Substitutions in a minibinder against a PD-(D/E)XK domain protein

The target is a PD-(D/E)XK endonuclease-like domain-containing protein from Bacillaceae.

Target sequence: MNNLEQLERSFYEKTGETGGTLYVIEQEKSGEAQLTLHCSNEAVVFSIKPNRGFPYLRTKNTPDGIVFVKREEQRWELHIFECKKTVKVKSWEKAKQQFAGGMLHAYMLRGLLDLPPFSKICVYMAYRDEHLSKNSPDPALFRQPVGKPVKKPPYADWDDPSLGILGHEVPHQCIPLNDSGQGEYTL

Starting binder sequence: RDFDDDDDDFDDIDFANATRSEMAKVIRKMFKKFHKKFGGQNSPLAKNFLSALAEEFGLEDLVI

Modelled complex:
Amino acid sequence: MNNLEQLERSFYEKTGETGGTLYVIEQEKSGEAQLTLHCSNEAVVFSIKPNRGFPYLRTKNTPDGIVFVKREEQRWELHIFECKKTVKVKSWEKAKQQFAGGMLHAYMLRGLLDLPPFSKICVYMAYRDEHLSKNSPDPALFRQPVGKPVKKPPYADWDDPSLGILGHEVPHQCIPLNDSGQGEYTL
Amino acid sequence: RDFDDDDDDFDDIDFANATRSEMAKVIRKMFKKFHKKFGGQNSPLAKNFLSALAEEFGLEDLVI
């Protein structure tokens, strides 16, 4: 990865060339969430605070972790992580905006680091509780006015294997966290 | 110096549900802001940022 040293050291953490452990940490008023990432390959995690990204792309919509994984010399993957204590309609809508903001930052970081286009992009929602599953939805949320184009509920894509983000179909996975806000995932 | 209008332009945009046409407008706005702040095309690092972004959206003709 060329030019990585030009970023502030607090902006990123990286593994060795054969892999290692990275962390995605969300600090909230009600507690902390930590997702431990076990990487079998060289990887780097970027932590972009809200309104502290690139000057020409300042936004409140940044994810908890942007991860690049090197699978082969010219094959890199993008993995974007968001952690939430409780996922409801509003926080799911915000998470999707945070995924989008993460993808925009990742594309520019790819250019800075002189990396090829990502071979894979995946977004992850790590959570302690969720109130969106089809087993619990309020049936009234599916009733739409007749005579207008039907607009899907904001959470209809929670159970989908991919999301529409920035005009692309992006694979999506959910990662349950334990009662202490801890979880693990292998990259 | 309070010329921070650029920050407000992106907080109200629904990126997750934006159409390709809406995203093209956003990308063009980002290029204009970049050229204002950095003097345009003479910074190789800045060109790398924007060309990678434009490539992902098929907008390579915006990068000079």

All structures and changes in binding described here are computed predictions, and none has been checked by experiment.

Is binding to the target preserved, improved, or reduced following the binder substitution F57E? Prediction: greatly reduced. In the starting design, F57 sits in helix 3 and rests against the target's L104, Y107 and L166. With glutamate there, the binder cannot be placed on the target with confidence. A charged group is probably a poor replacement for a ring among these largely nonpolar side chains. The starting design remains the running best.

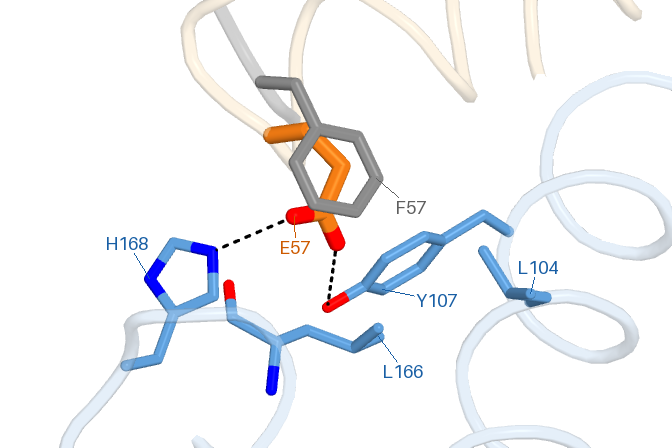
F57E beside target residues L104, Y107, L166 and H168, with the old side chain in gray, the new one in orange and the target's residues in blue. Each close-up shows one of several predicted models, with close polar atoms joined by dashes; the text counts only contacts that most of the models share.

True or false: with E56W, the binder no longer binds the target as well as the running best? Prediction: true, it binds less well. E56, in helix 3, lies against the target's Y107 and forms a salt bridge with its R110. The variant has no reliable modelled arrangement, but tryptophan carries no negative charge, so losing the salt bridge is a likely cost. E56 stays.

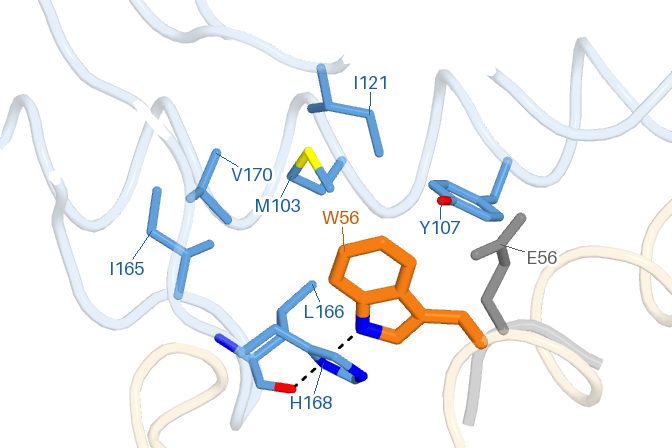
E56W with nearby target residues, including M103, Y107, L166 and H168.

Is the E55K variant a poorer binder of the target than the running best? Prediction: yes, a poorer binder. E55, also in helix 3, makes its own salt bridge to the target's R110. Lysine reverses the charge and may repel that arginine, although how the variant would sit is uncertain. The substitution is dropped.

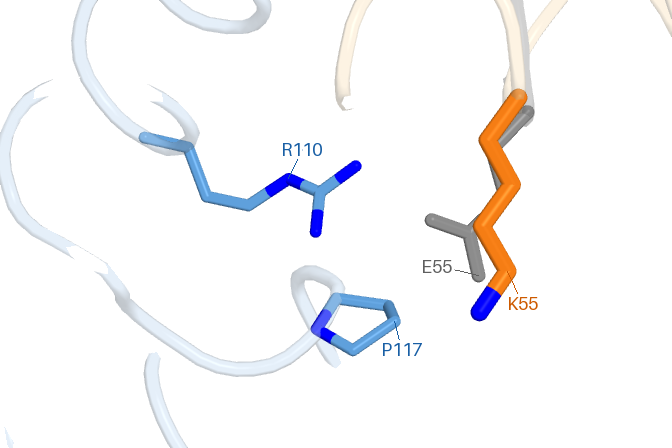
E55K with target residues R110 and P117.

Is L53P deleterious to binding of the target? Prediction: yes, deleterious. L53 reaches from helix 3 to the target's Y107 and M108, whereas no dependable complex emerges with proline. Proline offers less nonpolar surface and lacks the backbone NH that a helix uses for hydrogen bonding, so it may disturb both the contact and the helix. L53 is kept.

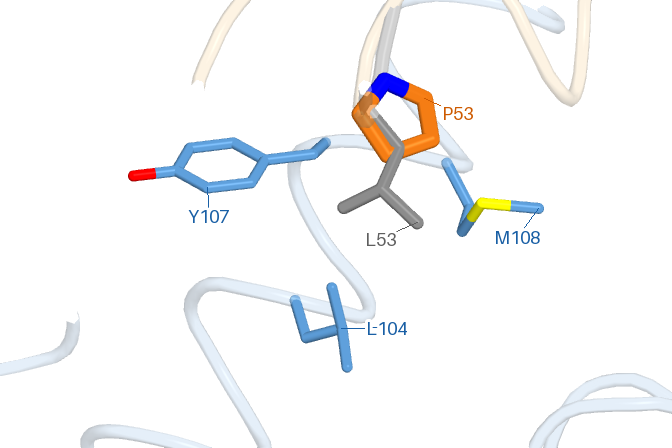
L53P with target residues L104, Y107 and M108.

How is the thermodynamic favorability of binding affected by A52E? Prediction: it goes down sharply. A52, in helix 3, hydrogen-bonds through its backbone to the target's R110. Glutamate might seem a natural partner for arginine, yet the variant finds no convincing position on the target. One possibility is that the helix passes too close here to fit a longer side chain. Alanine stays.

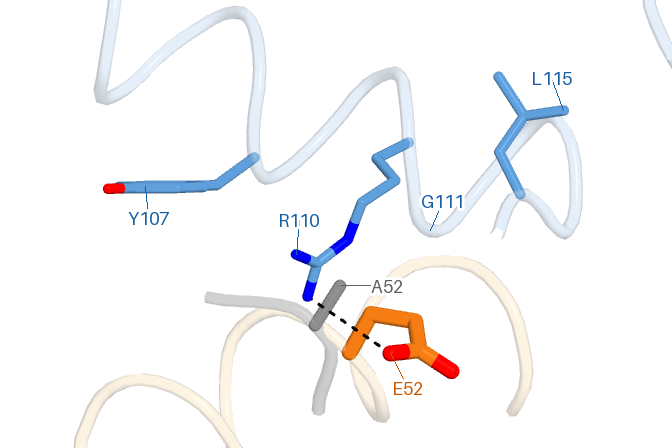
A52E with target residues Y107, R110, G111 and L115.

How does the K37L variant stack up against the running best on binding? Prediction: behind it. K37, in helix 2, only grazes the target's P55, and the leucine variant is modelled too uncertainly to assign contacts. So faint an original contact does not explain the loss. K37 is retained.

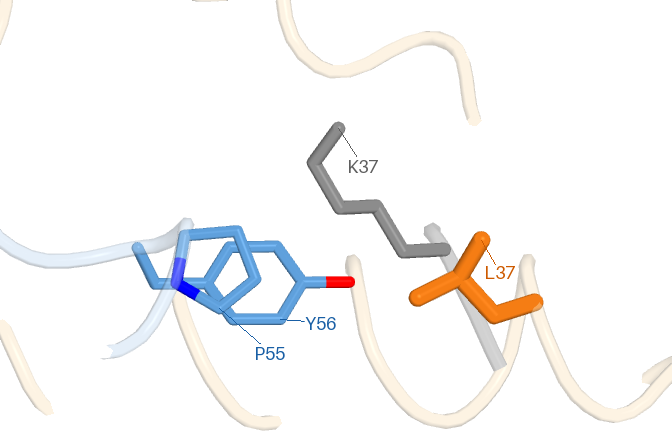
K37L with target residues P55 and Y56.

Is binding preserved, improved, or reduced following A52Q? Prediction: greatly reduced. This step returns to the helix 3 alanine whose backbone bonds to the target's R110, and again the variant's placement is unresolved. Glutamine is about the size of glutamate but uncharged, so their shared result points toward bulk as the problem. The running best is unchanged.

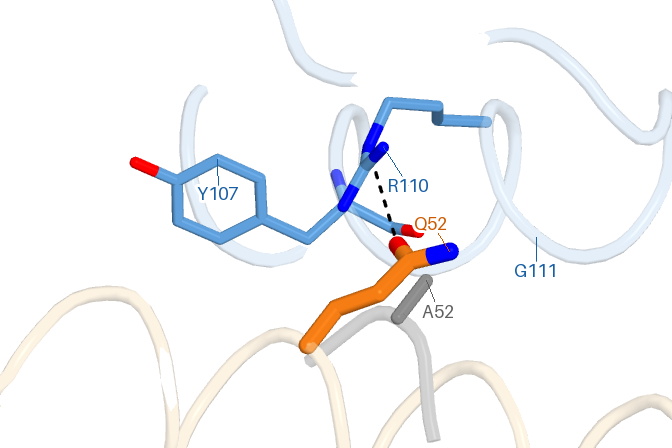
A52Q with target residues Y107, R110 and G111.

True or false: with N48S, the binder no longer binds as well as the running best? Prediction: false; it binds about as well. Asparagine and serine alike just brush the target's G111 and L112 from helix 3. Exchanging small polar residues at the fringe of the interface appears to matter little. With no clear gain, N48 stays.

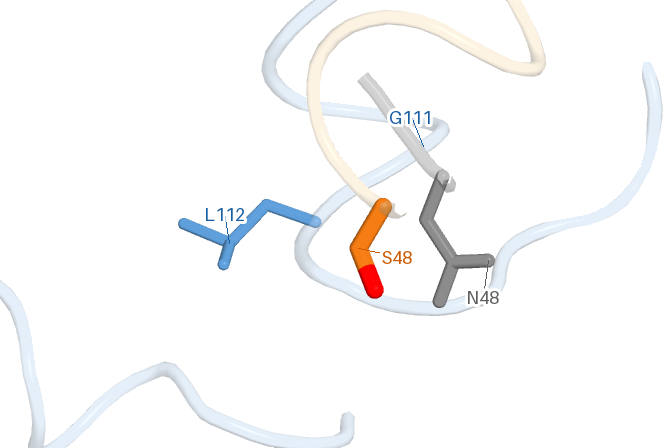
N48S with target residues G111 and L112.

Is the F57W variant a poorer binder than the running best? Prediction: yes, a poorer binder, though the loss is smaller than with glutamate. Phenylalanine's fit against the target's L104, Y107 and L166 gives way to an uncertain arrangement. Tryptophan keeps this helix 3 position aromatic, but its double ring may be too large for the space. It is not carried forward.

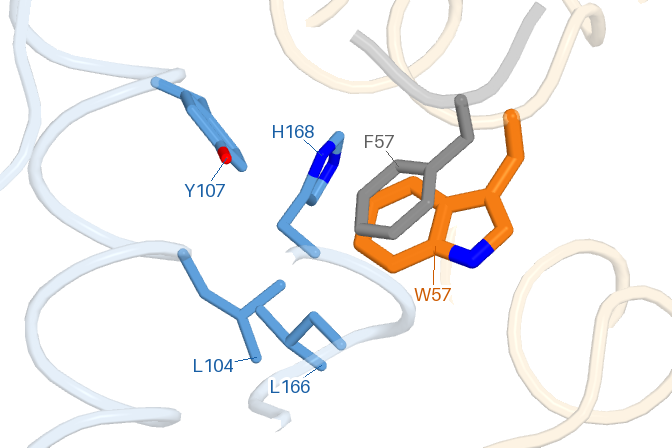
F57W with target residues L104, Y107, L166 and H168.

Is M23F deleterious to binding? Prediction: yes, deleterious. M23, in helix 2, nestles against the target's L104 and L166, while the variant yields no trustworthy picture of the complex. Both side chains are hydrophobic, which suggests a matter of shape: flexible methionine may fit where a rigid ring cannot. M23 remains.

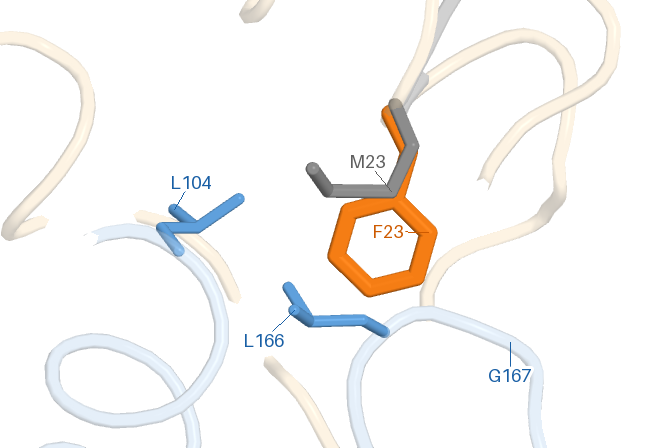
M23F with target residues L104, L166 and G167.

How is the favorability of binding affected by F57L? Prediction: it goes down steeply. Leucine keeps this helix 3 position nonpolar, yet it gives no clear binding arrangement to replace the one in which F57 meets the target's L104, Y107 and L166. The smaller, branched side chain perhaps cannot span that patch as a flat ring does. The substitution is set aside.

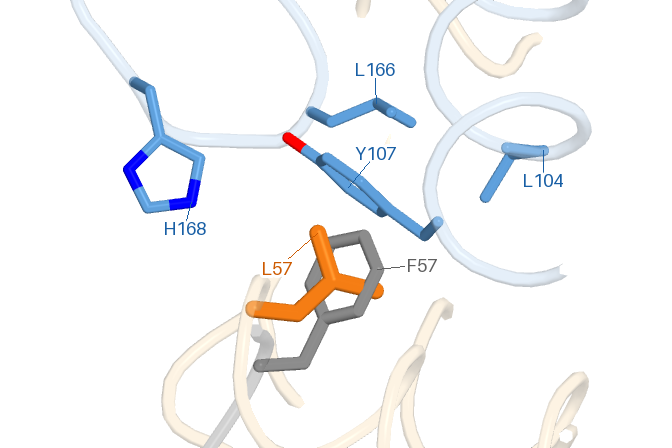
F57L with target residues L104, Y107, L166 and H168.

How does the F57M variant stack up against the running best? Prediction: far behind it. Methionine is long and adaptable, but its contacts cannot be established, and the ring that lay against the target's L104, Y107 and L166 is gone. Every nonaromatic replacement tried here costs a great deal and tryptophan costs less, which suggests a preference for a ring of phenylalanine's size. F57 stays.

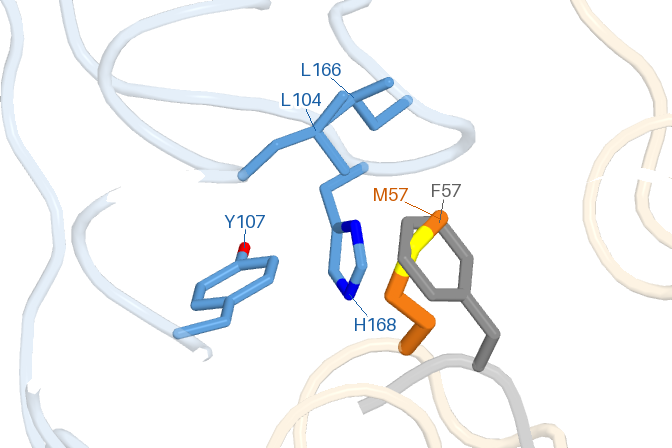
F57M with target residues L104, Y107, L166 and H168.

Is binding preserved, improved, or reduced following A16V? Prediction: improved. A16, in the loop between helices 1 and 2, touches the target's K96 and hydrogen-bonds through its backbone to the target's Q97. Valine lies against both residues and gains a backbone-to-backbone hydrogen bond with the target's L166. Its branched side chain plausibly adds contact surface and steadies the loop in a shape that allows this bond. The A16V design becomes the running best.

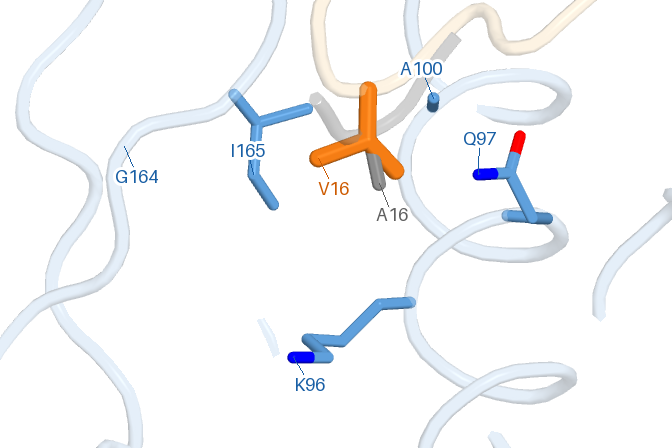
A16V with target residues K96, Q97, A100, G164 and I165.

True or false: with L45I, the binder no longer binds as well as the running best? Prediction: false; it binds about equally well. L45, in helix 3, leans on the target's L112, while isoleucine only skims that residue and the target's Q6. Keeping the same size and nonpolar character may be enough despite the lighter contact. L45 is kept.

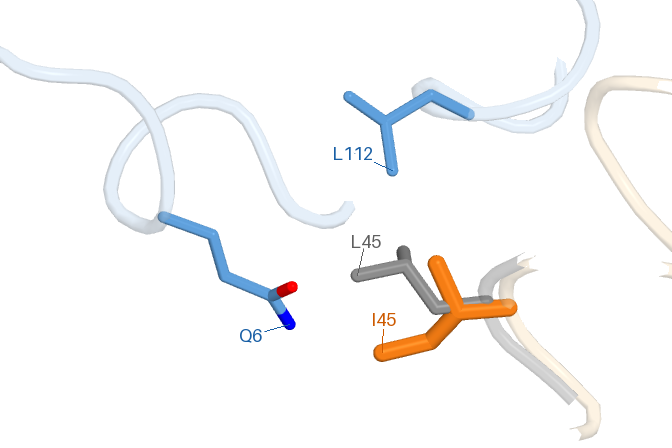
L45I with target residues Q6 and L112.

Is the F49A variant a poorer binder than the running best? Prediction: no, it is a better binder. F49, in helix 3, contacts the target's F54, Y56, M108 and L112, and alanine keeps only F54 and M108. Elsewhere, however, binder L45 now reaches target N3, and binder L50 meets target Y56. Removing the ring may let the helix settle so that its neighbors engage, which would mean that a residue with many contacts can still be in the way. The running best is now A16V+F49A.

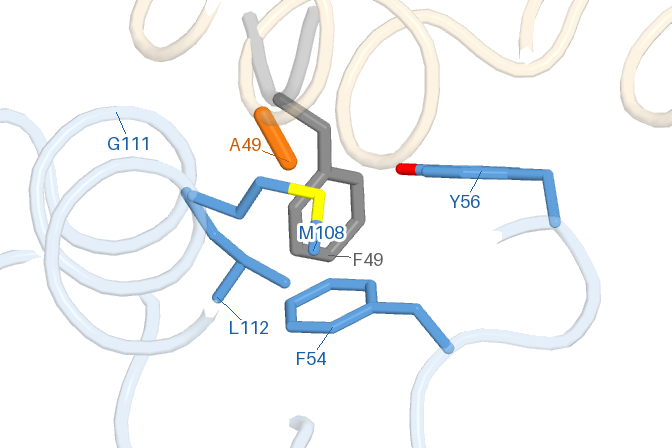
F49A with target residues F54, Y56, M108, G111 and L112.

Is A46H deleterious to binding? Prediction: no; it is advantageous. A46, in helix 3, sits against the target's Y56 and hydrogen-bonds to it through the backbone. Histidine stays against Y56 and makes a hydrogen bond with its side chain, while binder A49 loses touch with target F54. A polar ring probably suits tyrosine, offering both a broad surface and a bonding partner. The running best becomes A16V+A46H+F49A.

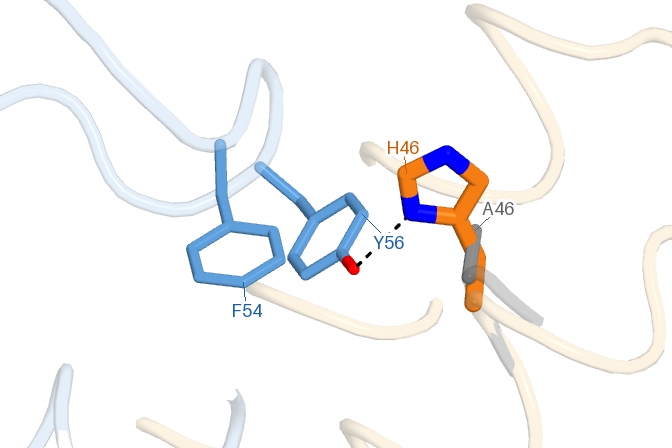
A46H with target residues F54 and Y56.

How is the favorability of binding affected by L45Q? Prediction: it goes down a long way. At this step, L45 in helix 3 lies against the target's N3 and Q6. Glutamine shifts to the target's L112, and binder M23 picks up a contact with target L166. Since isoleucine was tolerated, albeit in an earlier design, the likely trouble is polarity, with an amide now facing a nonpolar leucine. The substitution is dropped.

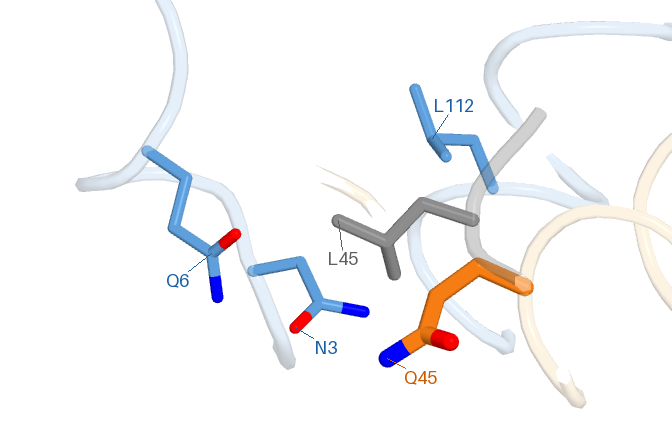
L45Q with target residues N3, Q6 and L112.

How does the D8V variant stack up against the running best? Prediction: roughly level. Position 8, in helix 1, makes no lasting contact with the target as either aspartate or valine, which presumably explains why removing its charge matters so little. D8 stays.

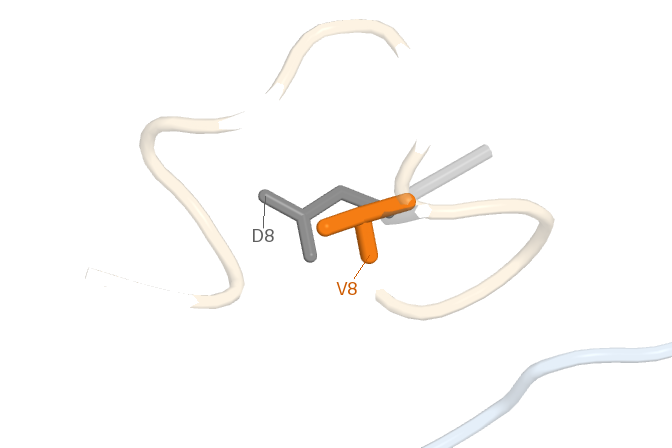
D8V, with no target residue close enough to be drawn.

The best design overall is A16V+A46H+F49A, which has a confidently modelled interface and is predicted to bind far better than the starting design. Its sequence is: RDFDDDDDDFDDIDFVNATRSEMAKVIRKMFKKFHKKFGGQNSPLHKNALSALAEEFGLEDLVI

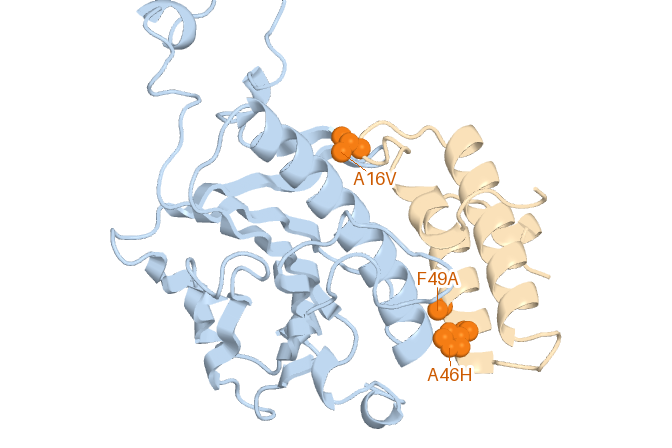
The whole final complex, with the target in pale blue, the binder in pale orange and the side chains that differ from the start as orange spheres.

The predictions favor a binder that covers the target's L104, Y107, M108 and L166 with well-fitted nonpolar side chains, notably phenylalanine at binder position 57 and leucine at 53. Beside them, they favor glutamate at 56 to pair with the target's R110. In the starting design they also prefer E55, A52 and M23 to the alternatives tried, although these are not among the final model's main contacts.

Around the target's Y56, the predictions favor histidine at binder position 46 and a small residue at 49, with binder M30, K33, F34, F38 and L50 also meeting the tyrosine. They favor a branched nonpolar residue at 45, lysine over leucine at 37, and valine at 16, against the target's K96 and Q97. The modelled interface also relies on binder F10 against target L57, D11 bonding to T59 and K60, and binder D14 and F15 bonding to target Q97, though no step tests these.

The changes the predictions argue against are replacing the phenyl ring at 57, putting tryptophan at 56 or a positive charge at 55, introducing proline at 53, lengthening the side chain at 52, placing phenylalanine at 23 or 49, and making position 45 polar.